Nanobody variants against a CBS domain-containing protein from Ignisphaera

Target, the Ignisphaera CBS domain-containing protein (possibly a single domain of it): MVLKMLKAFDVMVPNPIQVKASITVFEAIKTMEKYNIASLIVVDEGDVVLGVVTAKDLILRVFAKGLDPRNTRIVDIVSRPVTVVEPDTLLKDVINLMIGTGHGHIPVINKSGKAIGIVTIDDILKFVPELLELVEVKK

Starting nanobody (VHH): QLQLVESGGGLVQAGGSMRLSCAASGSSSTYSSGWHRQAPGKQRELVAAITRVEIVYDDSVKGRFTISRDNTKNTVYLQMNSLKVEDTAVYYCARLTLSYSAKIYWGQGTQVTVSS

Modelled complex:
């Protein structure tokens, strides 16, 4: 089995949807619904990753607090510091990072800090059912 | 314009159960629906929320409260079991819409009072 040799690059979704820090929560929600995705990578003006916003973050940080989506910038609800990995990061280390941080959406960045992909727990699970058993055994 | 009407509140003994309903009138795409509550002297806080992909509960109600929805009736429910005195509050239903005027719509609130 080659699971132990897989890297973040091998399992990532390339060219992930990214949004500028200055957009509103409303615009972020519309983007997530348009592409049927559960997370967005938030970047600065130079496309350097600032963080990730997930559907759960929108519940907890916008809906829970009664914030106006049209008057709330996405950067104001981003979790920081962001958890990221490099393309050469071993898949087992990505999984351990997900478990340790509780983050299921991890950008893969190049040396300039720009996102080239994203790894999600759902994507990992759909490739190899044995990955679920391996993760559960190690816990 | 979306209007939300809560029902089902009232007085209940501790340990009892109650079901709140929130019917919506009007046409709008909804991103999230949920319930908030405001106890006397406290800030309004999230109780439960539901979207297409997520359900979230406040830690104080997990295992006791269940949010659900009936899309054919455009109605969201909160089933409250094993009620405690500290659950006493005005409960507000809320919806975040995806329409052009996207904002959070609030119901008028319904009083839930749990007596010991």
């Amino acid at each position: 089995m080659v699971l132990k040799m897989l890297k973040a690059f091998d399992v990532m979704v390339p060219n992930p949807i990214q949004v500028k820090a200055s957009i509103t929560v409303f615009e972020a929600i519309k983007t997530m619904e348009k592409y049927n995705i559960a997370s967005l990578i938030v970047v600065d003006e130079g496309d350097v990753v600032l963080g990730v916003v997930t559907a759960k973050d929108l519940i907890l940080r916008v809906f829970a607090k009664g914030l106006d989506p049209r008057n709330t910038r996405i950067v104001d609800i981003v979790s920081r510091p962001v958890t990221v990995v490099e393309p050469d990061t071993l898949l087992k280390d990505v999984i351990n990072l997900m478990i340790g941080t509780g983050h299921g959406h991890i950008p893969v960045i190049n040396k300039s800090g720009k996102a080239i992909g994203i790894v999600t727990i759902d994507d990992i699970l759909k490739f190899v059912p044995e990955l679920l058993e391996l993760v559960e055994v190690k816990k | 314009q979306l209007q939300l009407v809560e029902s089902g509140g009232g007085l209940v003994q501790a340990g009892g159960s109650m079901r709140l309903s929130c019917a919506a009138s009007g046409s709008s795409s909804t991103y999230s629906s949920g319930w908030h509550r405001q106890a006397p002297g406290k800030q309004r806080e999230l109780v439960a929320a539901i979207t297409r992909v997520e359900i979230v509960y406040d830690d104080s109600v997990k295992g006791r409260f269940t949010i659900s929805r009936d899309n054919t009736k455009n109605t969201v429910y909160l089933q409250m079991n094993s009620l405690k005195v500290e659950d006493t509050a005005v409960y507000y239903c809320a919806r975040l819409t995806l329409s052009y005027s996207a904002k959070i719509y609030w119901g008028q609130g319904t009083q839930v009072t749990v007596s010991s």

The site was a mostly helical surface of the target. Its hydrophobic part comprised F26, I29, L58, I59 and F63, accompanied by the charged K30, E33 and K56 and by a loop running from G66 to R70. In the starting design, binder residues S32, H36, L46, A49, A94, L96 and I104 gathered around target F63, while binder R52 formed a salt bridge with target E33.

Residues are numbered sequentially along each chain, without an antibody numbering scheme. All structures and binding effects described here were computed, and none was measured. Each step was made from the best design up to that point, called the parent, and compared with it.

1. Y31W in CDR1, with A49M and V56E in CDR2, gave a far poorer predicted binder. In the parent, Y31 lay against target I29, E33 and L58, A49 against target F63, and V56 against target I59. The variant could not be placed reliably on the target. Methionine may have crowded F63, and glutamate would have brought a charge beside the nonpolar I59, but the three effects could not be separated.

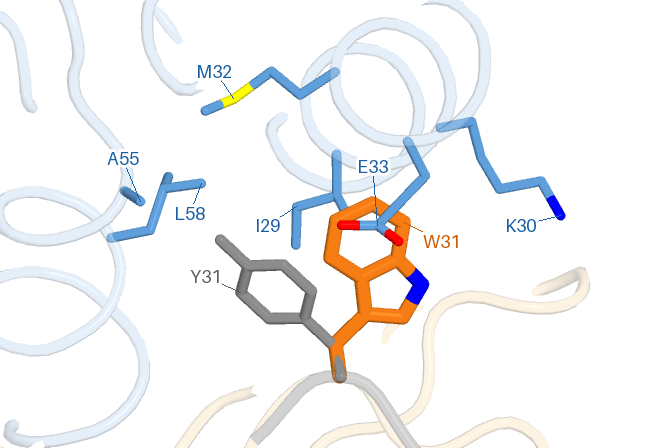
Binder Y31W laid onto the parent's pose, with the old side chain in gray, the new one in orange and target residues, including I29, E33 and L58, in blue. Throughout, dashed lines are the polar contacts of just the one model drawn; the discussion ignores those that don't recur across predictions.

2. Y31L with R95Y in CDR3 made the design much less likely to bind, by the model. Binder R95 had only grazed target F63, whereas Y31 had been well engaged. No dependable complex emerged. Leucine may have covered target I29 and L58 less well than a ring, or the mutation at 95 may have disturbed CDR3.

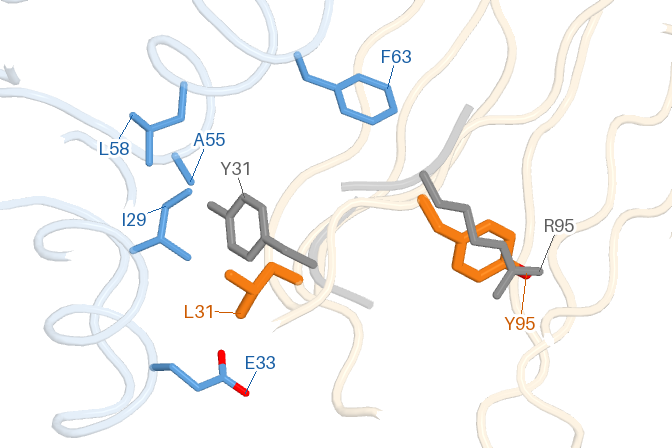
Binder Y31L and R95Y with target I29, E33, L58 and F63.

3. S33M, alone in CDR1, was predicted to be damaging. The serine had made only marginal contact with target F63, and with methionine the binding geometry became uncertain. There was little direct contact to lose, which suggests that the longer side chain lacked room or altered the loop.

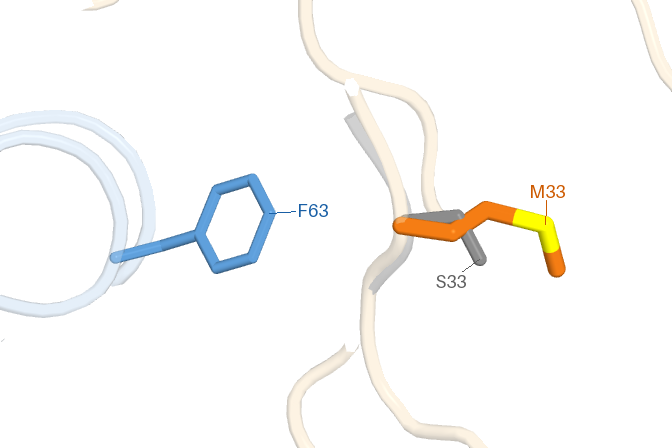
Binder S33M beside target F63.

4. With A49Y and the CDR3 mutation L96I, the nanobody was expected to be a much weaker binder. Both original residues had touched target F63, and L96 had also reached target P69. The variant had no trustworthy pose. Tyrosine is far larger than alanine, and isoleucine branches closer to the backbone than leucine, so either could have spoiled the fit around F63.

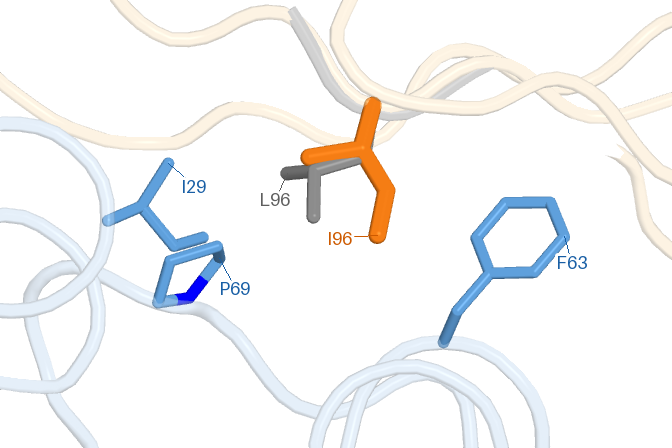
Binder L96I laid onto the parent's pose, with target I29, F63 and P69.

5. S32G in CDR1 was predicted to be severely damaging. The serine had rested against target F63, and without it no convincing complex formed. Glycine removes the side chain and frees the backbone, so both lost contact and a looser CDR1 were plausible causes.

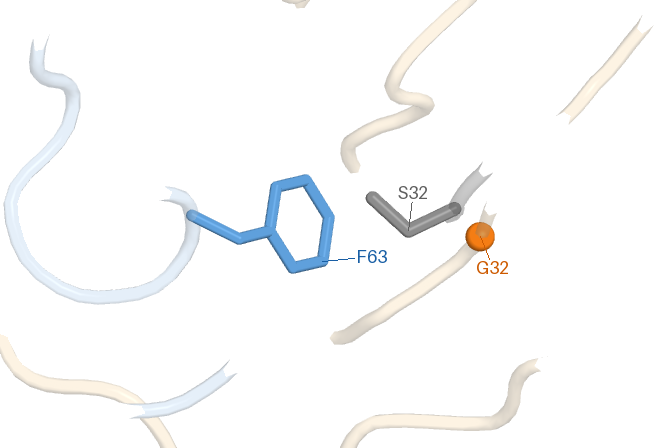
Binder S32G beside target F63.

6. Y31F, V56A and S101M together produced a much poorer predicted binder, whose placement was unresolved. Phenylalanine kept the ring at 31 but lacked the hydroxyl, and alanine shortened the side chain that had met target I59. Methionine replaced a CDR3 serine that had only brushed target R70. Thinner coverage of I59 was one possible cause, though no mutation was isolated.

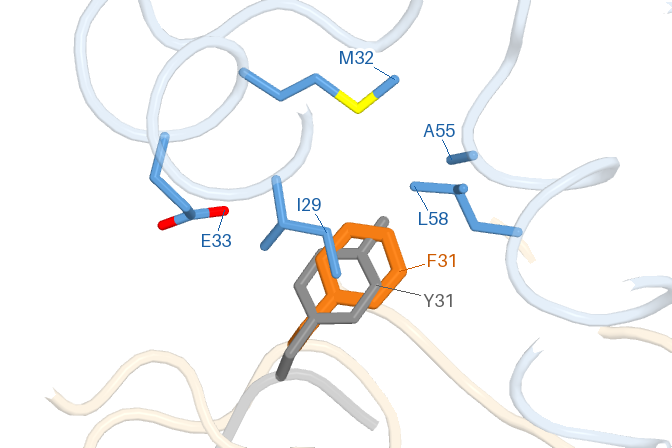
Binder Y31F with target I29, M32, E33, A55 and L58.

7. A49V with R95V left the design far less likely to bind, by the model. Binder A49 had contacted target F63, R95 had lain at its fringe, and the new contacts could not be established. Methionine, tyrosine and valine at 49 had now each appeared in a strongly disfavored variant. This suggested a tight space, although each had come with other mutations.

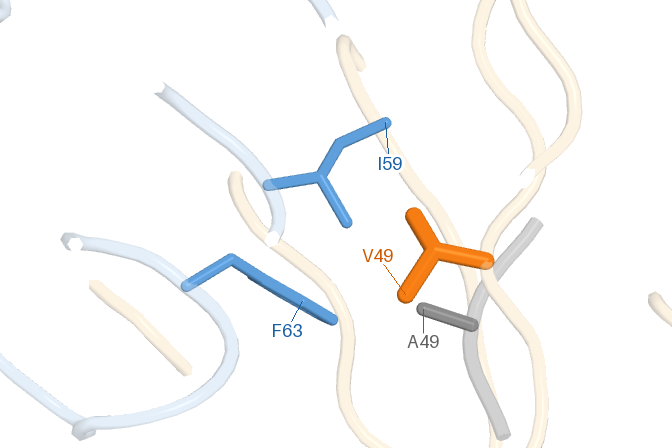
Binder A49V with target I59 and F63.

8. Y31N with E54F in CDR2 was expected to give a far weaker binder. Binder E54 had lain along target K56 and I59, where its negative charge may have complemented the lysine. Phenylalanine removed that charge, while asparagine at 31 withdrew an aromatic surface from target I29 and L58. With no reliable pose, both explanations remained inferences. The starting design was still the parent.

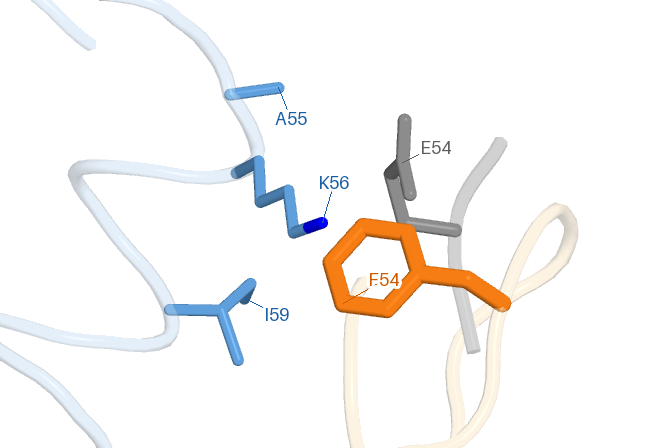
Binder E54F with target A55, K56 and I59.

9. L98Y with S101N, both in CDR3, gave a far better predicted binder. Binder L98 had contacted target I29 and E33, and Y98 kept both while extending to K30. N101, like the serine before it, only skimmed target R70. Elsewhere, binder L96 gained contact with target I29, and binder R52 settled against target N36. The broader reach of the ring along the helix offered the simplest explanation, but a contribution from N101 could not be excluded. Both mutations were carried forward.

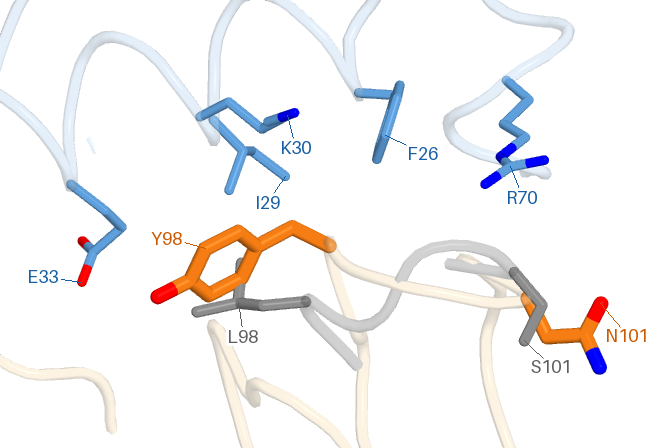
Binder L98Y and S101N with target F26, I29, K30, E33 and R70.

10. Y31W, this time alone, made the design more likely to bind, by the model. Tryptophan retained the tyrosine's contacts with target I29, E33 and L58, added A55 and I59, and formed a hydrogen bond to E33. Binder H36 gained side-by-side contact with target A64, while binder A49 lost touch with target I59. A large ring bearing a hydrogen-bond donor appeared to suit this nonpolar patch edged by an acid. The loss in step 1 therefore probably arose from the other mutations or the different parent. W31 entered the parent.

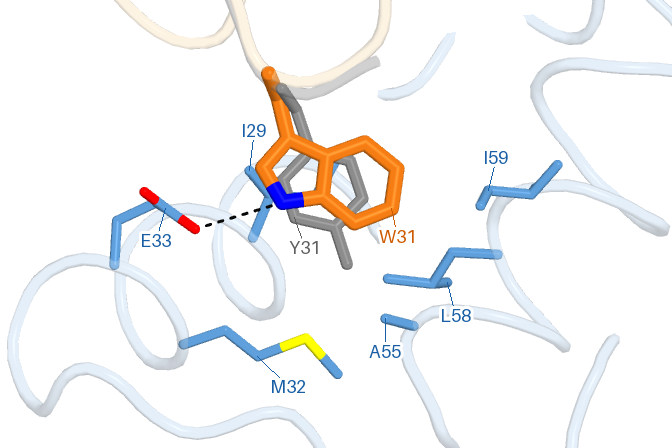
Binder Y31W with target I29, E33, A55, L58 and I59.

11. W31Y, S32I and A102G together were expected to give a stronger binder. Returning to tyrosine gave up the extra contacts and hydrogen bond of W31. However, I32 reached target L58 and I59 as well as F63, the serine's only partner. In CDR3, G102 exchanged the alanine's contacts with target F26 and R70 for a backbone hydrogen bond to R70. Binder A49 regained target I59, while binder H36 eased away from A64, and binder R52 lost its close fit to N36 and a hydrogen bond to the backbone of target I37. Better hydrophobic filling at 32, the new backbone bond, or both may have outweighed these losses. This variant became the parent.

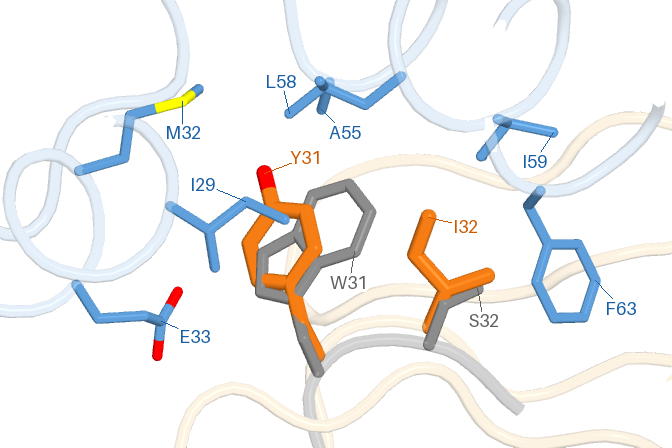
Binder W31Y and S32I with target I29, E33, L58, I59 and F63.

12. I32W was predicted to be highly damaging. Tryptophan kept the isoleucine's contacts with target L58, I59 and F63 and added I29 and V62. Binder V56 and I104 also gained target L60 and P69, respectively. Yet binder Y31 lost target L58, L96 lost F63, and Y98 lost I29. The bulky ring seemed to win its contacts by displacing its neighbors, a reminder that touching more of the target need not improve the fit. The parent kept I32.

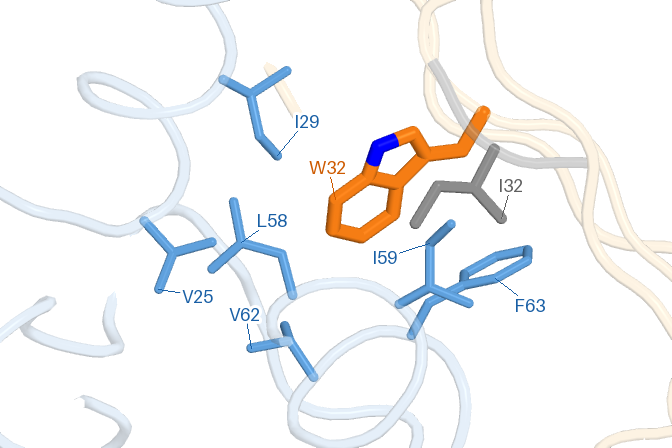
Binder I32W with target I29, L58, I59, V62 and F63.

13. A49Y, now by itself, yielded a far poorer predicted binder. The alanine's methyl group had sat against target I59 and F63, and the tyrosine variant had no credible bound arrangement. This isolated mutation supported the inference from steps 1, 4 and 7 that position 49 had room only for a small side chain.

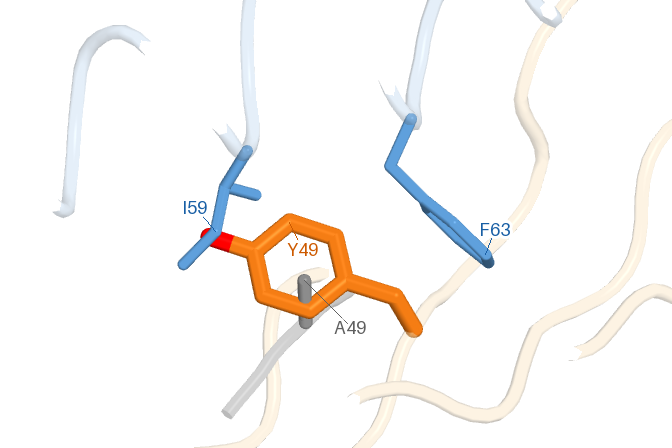
Binder A49Y with target I59 and F63.

14. Y31F, I32G and Y98I made the nanobody less likely to bind, by the model. F31 kept target I29 and L58 and added M32 and A55, but left E33. G32 made no lasting contact where isoleucine had met target L58, I59 and F63. I98 still touched target I29 and E33, but lost K30 and the hydrogen bond to E33 that Y98 made in this parent. The salt bridge from binder R52 to E33 also disappeared, as did the contact of binder E54 with target I59. A new backbone hydrogen bond from binder N101 to target R70 apparently did not offset the losses around E33 and the hydrophobic patch.

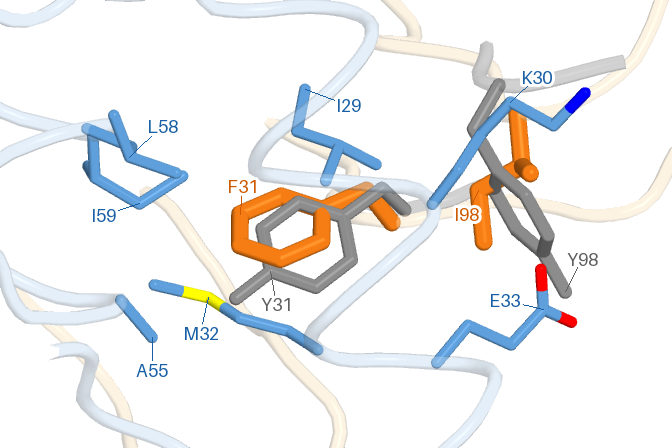
Binder Y31F and Y98I with target I29, K30, M32, E33, A55 and L58.

15. G34Y in CDR1 with N101Q in CDR3 was predicted to be strongly damaging. Binder G34 had scarcely met target F63, and N101 had been similarly peripheral to target R70. These slight contacts did not explain the result, and the variant could not be positioned with confidence. A ring in place of glycine may have obstructed the space around F63, but that mutation was not tested alone.

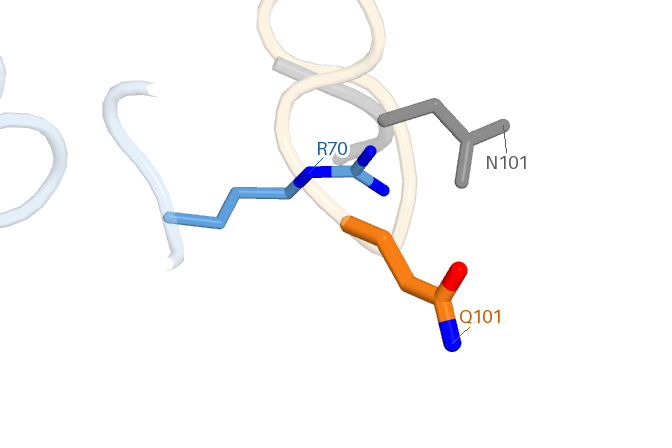
Binder N101Q beside target R70.

The best design overall came from step 11. It differed from the start by S32I, L98Y, S101N and A102G, and was a far better predicted binder with a confidently modelled interface.

Final sequence: QLQLVESGGGLVQAGGSMRLSCAASGSSSTYISGWHRQAPGKQRELVAAITRVEIVYDDSVKGRFTISRDNTKNTVYLQMNSLKVEDTAVYYCARLTYSYNGKIYWGQGTQVTVSS

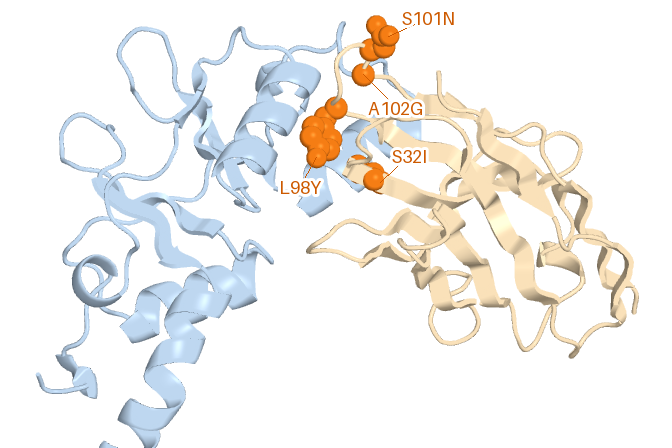
The whole final complex, with the target in pale blue, the binder in pale orange and the side chains that differ from the start as orange spheres.

The predictions favored a binder that enclosed target F63 closely and covered the nearby I29, L58 and I59. Binder I32, H36, L46, A49, A94, L96 and I104 surrounded F63, with H36 also hydrogen bonding to the target backbone at F63 and A64. Binder T51, E54 and V56 helped cover I59. Position 32 did best with a medium-sized hydrophobic side chain, isoleucine, and position 49 with the small alanine.

Around target I29 and E33, the predictions favored aromatic residues with a polar group, namely tyrosine or tryptophan at binder position 31 and tyrosine at 98, alongside the salt bridge from binder R52. At the target loop, binder G102 supplied a backbone hydrogen bond to R70. The preferences for I32, Y98, N101 and G102 rested on combined mutations, so their separate contributions remained uncertain.

The clearest things to avoid were glycine or tryptophan at binder position 32, methionine at 33 and tyrosine at 49, each predicted to be damaging alone. Other enlargements at 49, a ring at 34, nonaromatic residues at 31, and the replacements tried for E54, V56, R95 and L96 were disfavored too, although they were tested only in combination.